The target is a globin from Corynebacterium.

Target sequence: MYEALGGDAFFRRLVSGFYQQVRKDDLIGPMYPEDDWDGAEDRLRWFLAQYWGGPTTYNEQRGAPMLRRRHLPYPIGMAEAERWLELMNRSLDQFTAEELNEEQRGALVNHMERVAYMTINQPGEHPGMPTKRNLL

Starting nanobody binder, numbered sequentially along its chain: EVQLQESGGGLVQAGGSLRLSCAASGSSISDRFAGWYRQAPGKQREVVAVILEDGEPFYVDSVKGRFTISRDNAKNTVYLQMNSLKPEDTAVYYCNVRNKSRFNEREWGKGTLVTVSS

Modelled complex:
């Protein structure tokens, strides 16, 4: 899937388009640390790329994430997850049908929707969702 | 193309229970994410619960422990069991299914009114 979508370039476009909207969003934008926008983009890009068969950068960088799991879950509910998914869906709209066919889009949406809802039931760190900046 | 019809709404005393049903016709919803949303007077429609195609449920905090979303794929139907109802649960309840590739494209039922008296 990773290579079929165009590899790193695809995920950079997707994640960049997403975070351009998140920065301006009144609900989830304030939940992100002001000094971590580039980090948030990198982590979400690495997470999605690895899931779809790309580089294992997320796991390699996540060698430190165990230090970030020691505290209270970040306060995210259904409204925040729904908004996150809405903004991701708008970023997916930037791609033409030739760049991203309906089957590929459906696979991406199913994965991201499942992950967003799992964050609600399993409070704690999730790439691309708002998190407390932990001094880990 | 799917048609969704809710039923089971009505007037109930605080502390009571209702079971909403959402019958789908026209096509199978067994591979779709489905959900219950509600709209109170003068407020925006908000998510209450979502159920994934494999039956895994998710809830807004205000209903956790009181509401149960479920699905019966053989009947092409989604349910919302609402227990310990409160006056703030008063709303029109809508079921929906999500388009398989576009989160913002949903097919909605016509809604069923739930009124919880104090």
């Amino acid at each position: 899937m990773y290579e079929a979508l165009g590899g790193d370039a695809f995920f950079r476009r997707l994640v960049s388009g997403f975070y351009q909207q998140v920065r301006k969003d009144d609900l989830i934008g304030p939940m992100y640390p002001e000094d971590d926008w580039d980090g948030a983009e990198d982590r979400l890009r690495w997470f999605l790329a690895q899931y779809w068969g790309g580089p294992t950068t997320y796991n390699e960088q996540r060698g430190a994430p165990m230090l970030r799991r020691r505290h209270l879950p970040y306060p995210i509910g259904m409204a925040e997850a729904e908004r996150w998914l809405e903004l991701m869906n708008r970023s997916l709209d930037q791609f033409t049908a030739e760049e991203l066919n309906e089957e590929q889009r459906g696979a991406l949406v199913n994965h991201m929707e499942r992950v967003a809802y799992m964050t609600i039931n399993q409070p704690g760190e999730h790439p691309g969702m708002p998190t407390k900046r932990n001094l880990l | 193309e799917v048609q969704l019809q809710e039923s089971g709404g009505g007037l109930v005393q605080a502390g009571g229970s209702l079971r909403l049903s959402c019958a789908a016709s026209g096509s199978s919803i067994s591979d779709r994410f489905a959900g219950w949303y509600r709209q109170a007077p003068g407020k925006q429609r908000e998510v209450v619960a979502v159920i994934l195609e494999d039956g895994e449920p998710f809830y807004v905090d205000s209903v956790k422990g009181r509401f149960t979303i479920s699905r019966d794929n053989a009947k092409n139907t989604v349910y919302l069991q609402m227990n310990s109802l409160k006056p703030e649960d008063t709303a029109v309840y809508y079921c929906n299914v999500r388009n398989k590739s576009r989160f913002n494209e949903r097919e909605w039922g016509k809604g069923t009114l739930v009124t919880v008296s104090s």

Every structure and outcome here comes from prediction rather than measurement.

The binder's Arg102, in CDR3, forms salt bridges with the target's Asp93 and Glu102 and rests against its like-charged Arg105. Would Arg102 to Trp tighten or loosen the grip on the target? Loosen it greatly, the prediction says. The mutant cannot be placed reliably, perhaps because the bulky, uncharged ring fits this polar patch poorly.

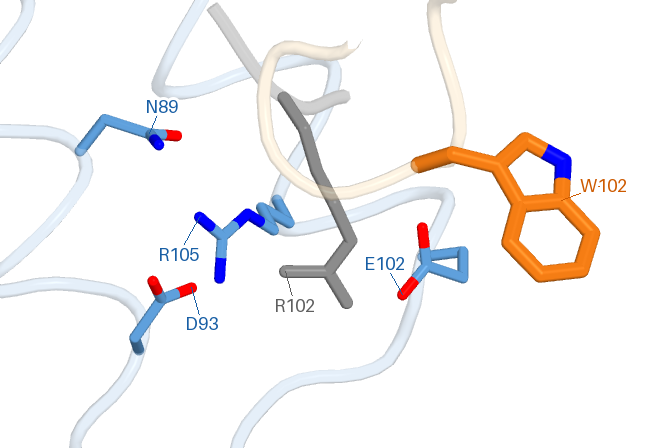
Arg102 to Trp, overlaid on the earlier pose, with the old side chain gray, the new one orange, and target residues including Asp93, Glu102 and Arg105 blue. These views use one predicted model apiece and draw its polar contacts as dashes; the text goes by what most predictions agree on, which may be fewer bonds.

In CDR2, the binder's Pro57 only grazes the target's Asn121. True or false: Pro57 to His would cost some binding? True, predicted binding is lost. Histidine finds no lasting partner, and the binder's Val60 leaves the target's Met78. Proline's rigidity may help shape this loop.

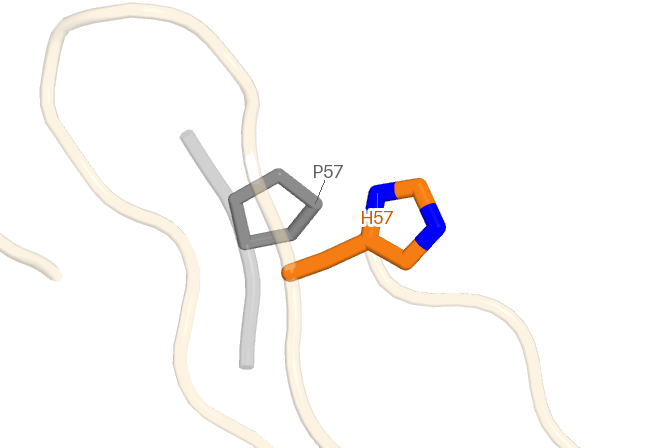
Pro57 to His, with no target residue near enough to draw.

Back at the binder's salt bridges to target Asp93 and Glu102, how does Arg102 to His look for binding? Unremarkable, with predicted binding about the same, so arginine stays. Histidine packs against and hydrogen-bonds to the target's Glu102 and Arg105, which, with new contacts elsewhere, may offset the missing bridges.

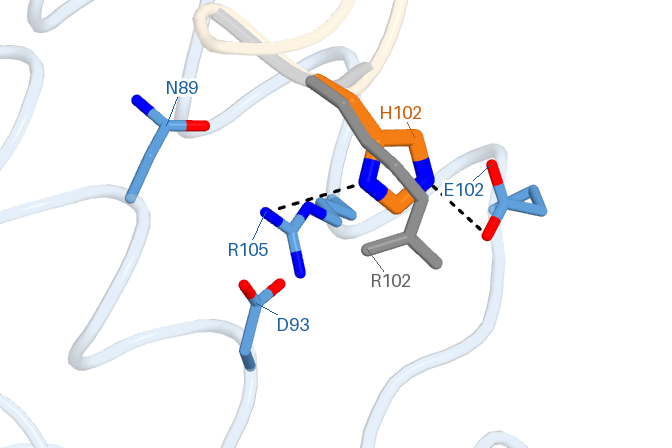
Arg102 to His beside target Asp93, Glu102 and Arg105.

Arg102 to Gln replaces the same salt-bridging side chain with a neutral amide. Would you keep this mutant or drop it? Drop it; modelled binding suffers. Glutamine hydrogen-bonds to the target's Asn89 and Arg105 but offers neither arginine's bridges nor histidine's packing, so hydrogen bonds alone seem insufficient.

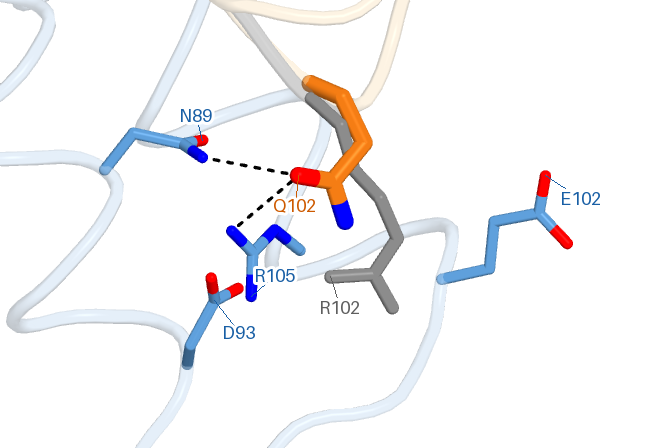
Arg102 to Gln among target Asn89, Asp93, Glu102 and Arg105.

Next door, the binder's Ser101 hydrogen-bonds to the target's Glu102 and lies against its Arg105, making a backbone hydrogen bond there. Does Ser101 to Asp disrupt association? Yes, predicted association is severely disrupted. No trustworthy bound arrangement emerges, plausibly because the new negative charge repels that glutamate.

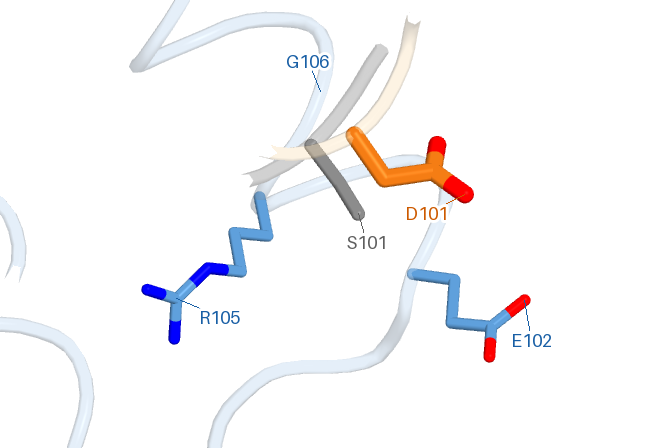
Ser101 to Asp near target Glu102, Arg105 and Gly106.

The binder's Phe103, also in CDR3, sits among target Glu82, Leu85, Asn89 and Glu113. Would Phe103 to Tyr tighten or loosen the grip? Tighten it, by prediction, and tyrosine enters the working design. The ring trades target Glu82 for Glu86, the backbone hydrogen bond to Asn89 persists, and a hydrogen bond to target Tyr117 appears. The hydroxyl likely suits these partly polar surroundings.

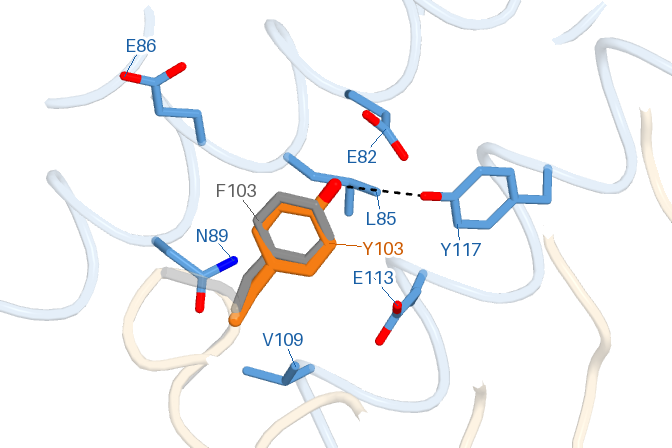
Phe103 to Tyr amid target Leu85, Glu86, Asn89, Glu113 and Tyr117.

The binder's Phe58, in CDR2, nestles against target Met78, Tyr117 and Met118. True or false: Phe58 to Tyr would cost some binding? True, computed binding falls below that of the working design. This tyrosine holds no stable contact with the target. A hydroxyl is probably hard to accommodate on so greasy a patch.

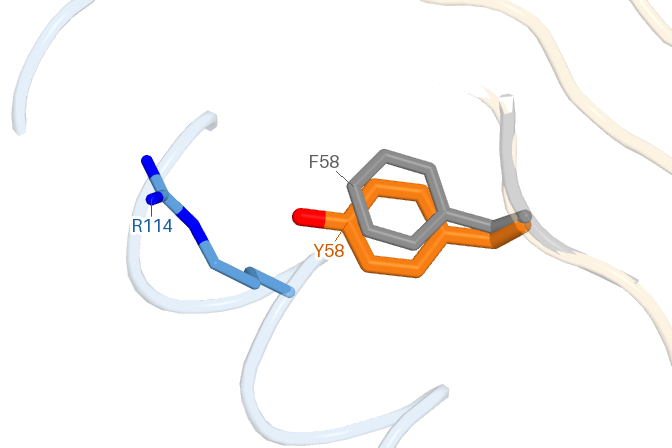
Phe58 to Tyr near target Arg114, with the old binder overlaid on the new pose.

How does Phe58 to Ile look, putting a branched hydrocarbon where the ring meets those methionines and tyrosine? Very poor; predicted binding deteriorates sharply. Isoleucine still touches target Met78 and Tyr117, and reaches Ile120 instead of Met118. A flat ring may fit better, though the contacts do not explain so large a loss.

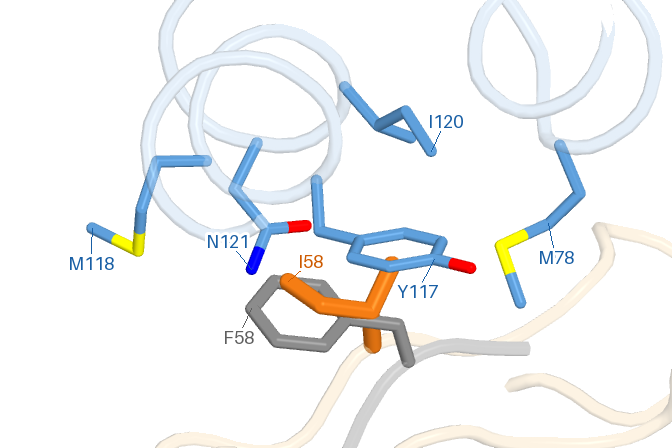
Phe58 to Ile with target Met78, Tyr117, Met118 and Ile120.

In the working design, CDR3's Asn104 leans on the target's Glu86 and hydrogen-bonds to its backbone. Would you keep the Asn104 to Lys mutant or drop it? Drop it; expected binding suffers badly. Lysine forms a salt bridge with target Asp93 but abandons Glu86, and the binder's Tyr37 and Ser101 lose packing. The new charge pair apparently cannot replace a short, close-fitting amide.

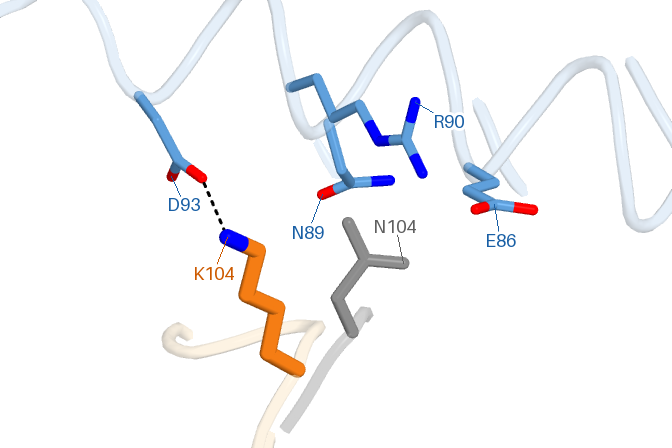
Asn104 to Lys alongside target Glu86, Asn89, Arg90 and Asp93.

Does Ser101 to Tyr, enlarging the binder residue that bonds to target Glu102 and Arg105, disrupt association? Yes, heavily in the prediction. Tyrosine presses against target Glu102 and Gly106 and retains the backbone bond to Arg105, but loses the hydrogen bond to Glu102. Together with the aspartate result, this suggests a preference for something small, neutral and polar.

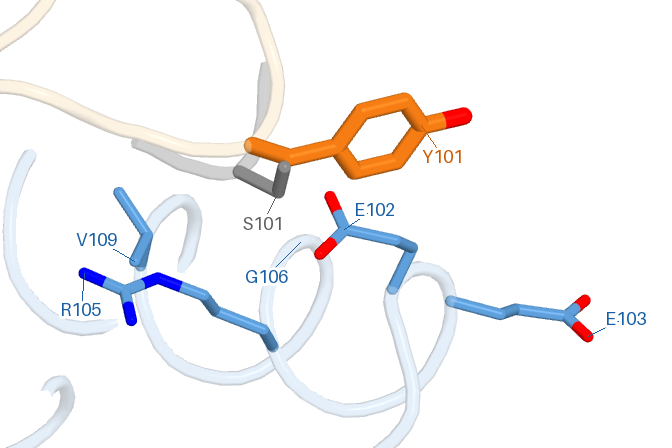
Ser101 to Tyr beside target Glu102, Arg105 and Gly106.

Would Arg102 to Tyr, exchanging the binder's partner for target Asp93 and Glu102 for a phenol ring, tighten or loosen the grip? Loosen the modelled grip considerably. Tyrosine merely brushes Glu102, and the binder's Ser101 loses contacts too. As with tryptophan, a large ring seems unable to settle where the smaller histidine can.

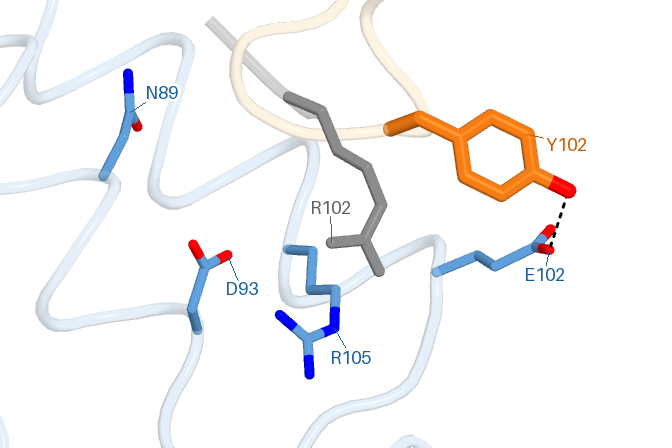
Arg102 to Tyr near target Asp93, Glu102 and Arg105.

True or false: Phe58 to Thr, shrinking the binder residue that covers target Met78, Tyr117 and Met118, would cost some binding? True, predicted binding declines. Threonine contacts target Met78, Tyr117 and Ile120, and both it and the binder's Pro57 backbone hydrogen-bond to Asn121. Those bonds may soften the loss of the ring compared with isoleucine.

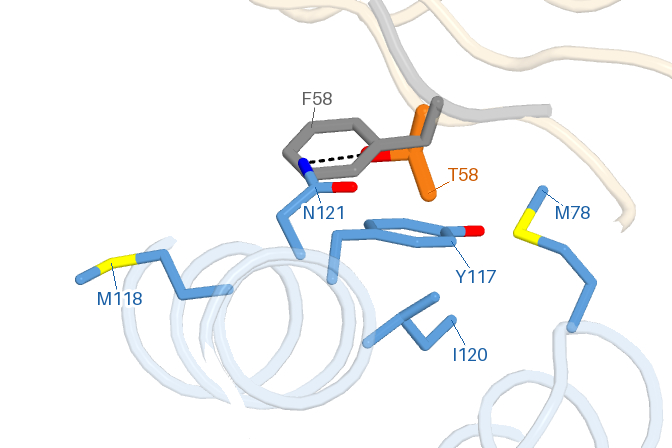
Phe58 to Thr with target Met78, Tyr117, Ile120 and Asn121.

The binder's Tyr103 lies against target Leu85, Glu86, Asn89 and Glu113 and hydrogen-bonds to Tyr117. How does Tyr103 to Asp look? Very poor; computed binding drops steeply. The mutant has no dependable docked position, likely because it removes broad packing and brings an acid among glutamates.

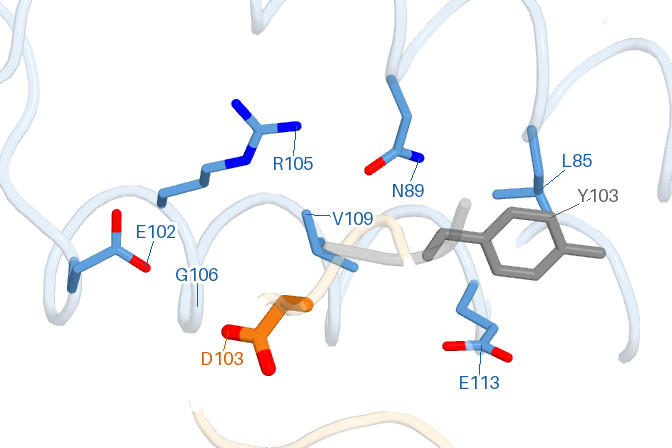
Tyr103 to Asp, overlaid on the earlier pose, with target Leu85, Asn89 and Glu113.

The binder's Glu53, in CDR2, makes a salt bridge with target Arg114. Would you keep the Glu53 to Arg mutant or drop it? Keep it; predicted binding improves, and it becomes the working design. The binder shifts, and arginine packs and pairs with target Glu113. Binder Pro57 and Lys64 gain hydrogen bonds to target Asn121 and Ile120, while binder Arg98 gives up its bridge to Glu113. Adjacent opposite charges on the target evidently allow either pairing, and the gain may come from the whole rearrangement.

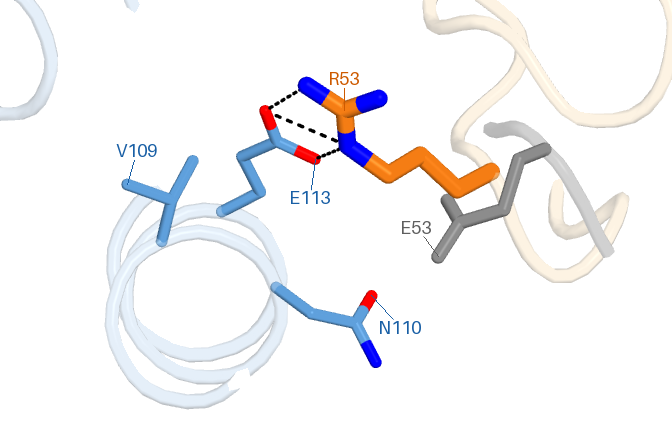
Glu53 to Arg near target Val109, Asn110 and Glu113, with the old binder overlaid on the new pose.

The binder's Arg106, in CDR3, forms a salt bridge with target Glu82. Does Arg106 to Gln disrupt association? No, predicted association is promoted, and the mutation is kept. Glutamine makes no persistent contact, but binder Arg98 now pairs with Glu82, and Ser101 regains its hydrogen bond to target Glu102. Removing one arginine may let a better-placed one take over.

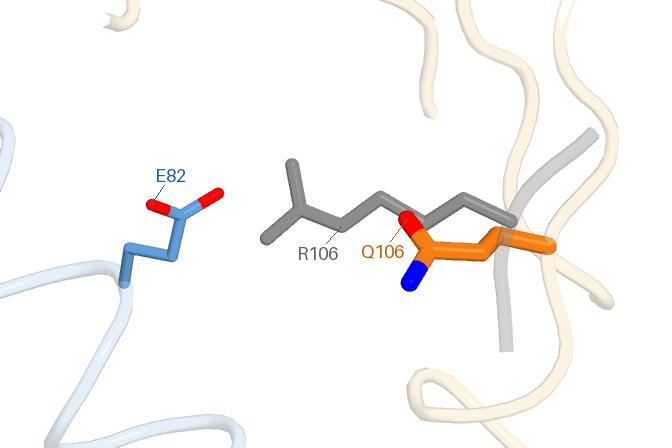
Arg106 to Gln beside target Glu82.

The best design overall combines Phe103 to Tyr, Glu53 to Arg and Arg106 to Gln. Its interface is confidently modelled, and it is predicted to bind far better than the starting nanobody.

Final sequence: EVQLQESGGGLVQAGGSLRLSCAASGSSISDRFAGWYRQAPGKQREVVAVILRDGEPFYVDSVKGRFTISRDNAKNTVYLQMNSLKPEDTAVYYCNVRNKSRYNEQEWGKGTLVTVSS

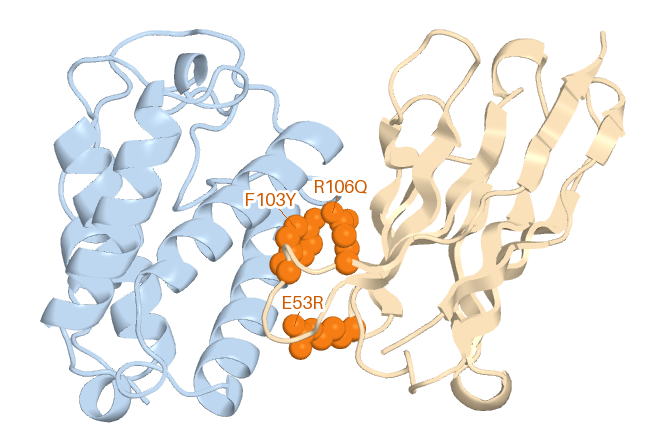
The final complex, with the target pale blue, the binder pale orange and the mutated side chains as orange spheres.

What does this target want from a binder? The predictions favor two distinct aromatics: Phe58 on the hydrophobic patch around target Met78 and Tyr117, and Tyr103 on the more polar surface of target Leu85, Glu86 and Asn89. They favor compact hydrogen-bonding side chains at binder Ser101 and Asn104, proline at 57 and neutral glutamine at 106. Binder arginines meet the target's acids, with 53 at Glu113, 98 at Glu82, and 102, where histidine is also tolerated, at Asp93 and Glu102. The predictions advise against acids at binder positions 101 and 103, large rings at 101 and 102, glutamine at 102, lysine at 104, and removing or hydroxylating the ring at 58.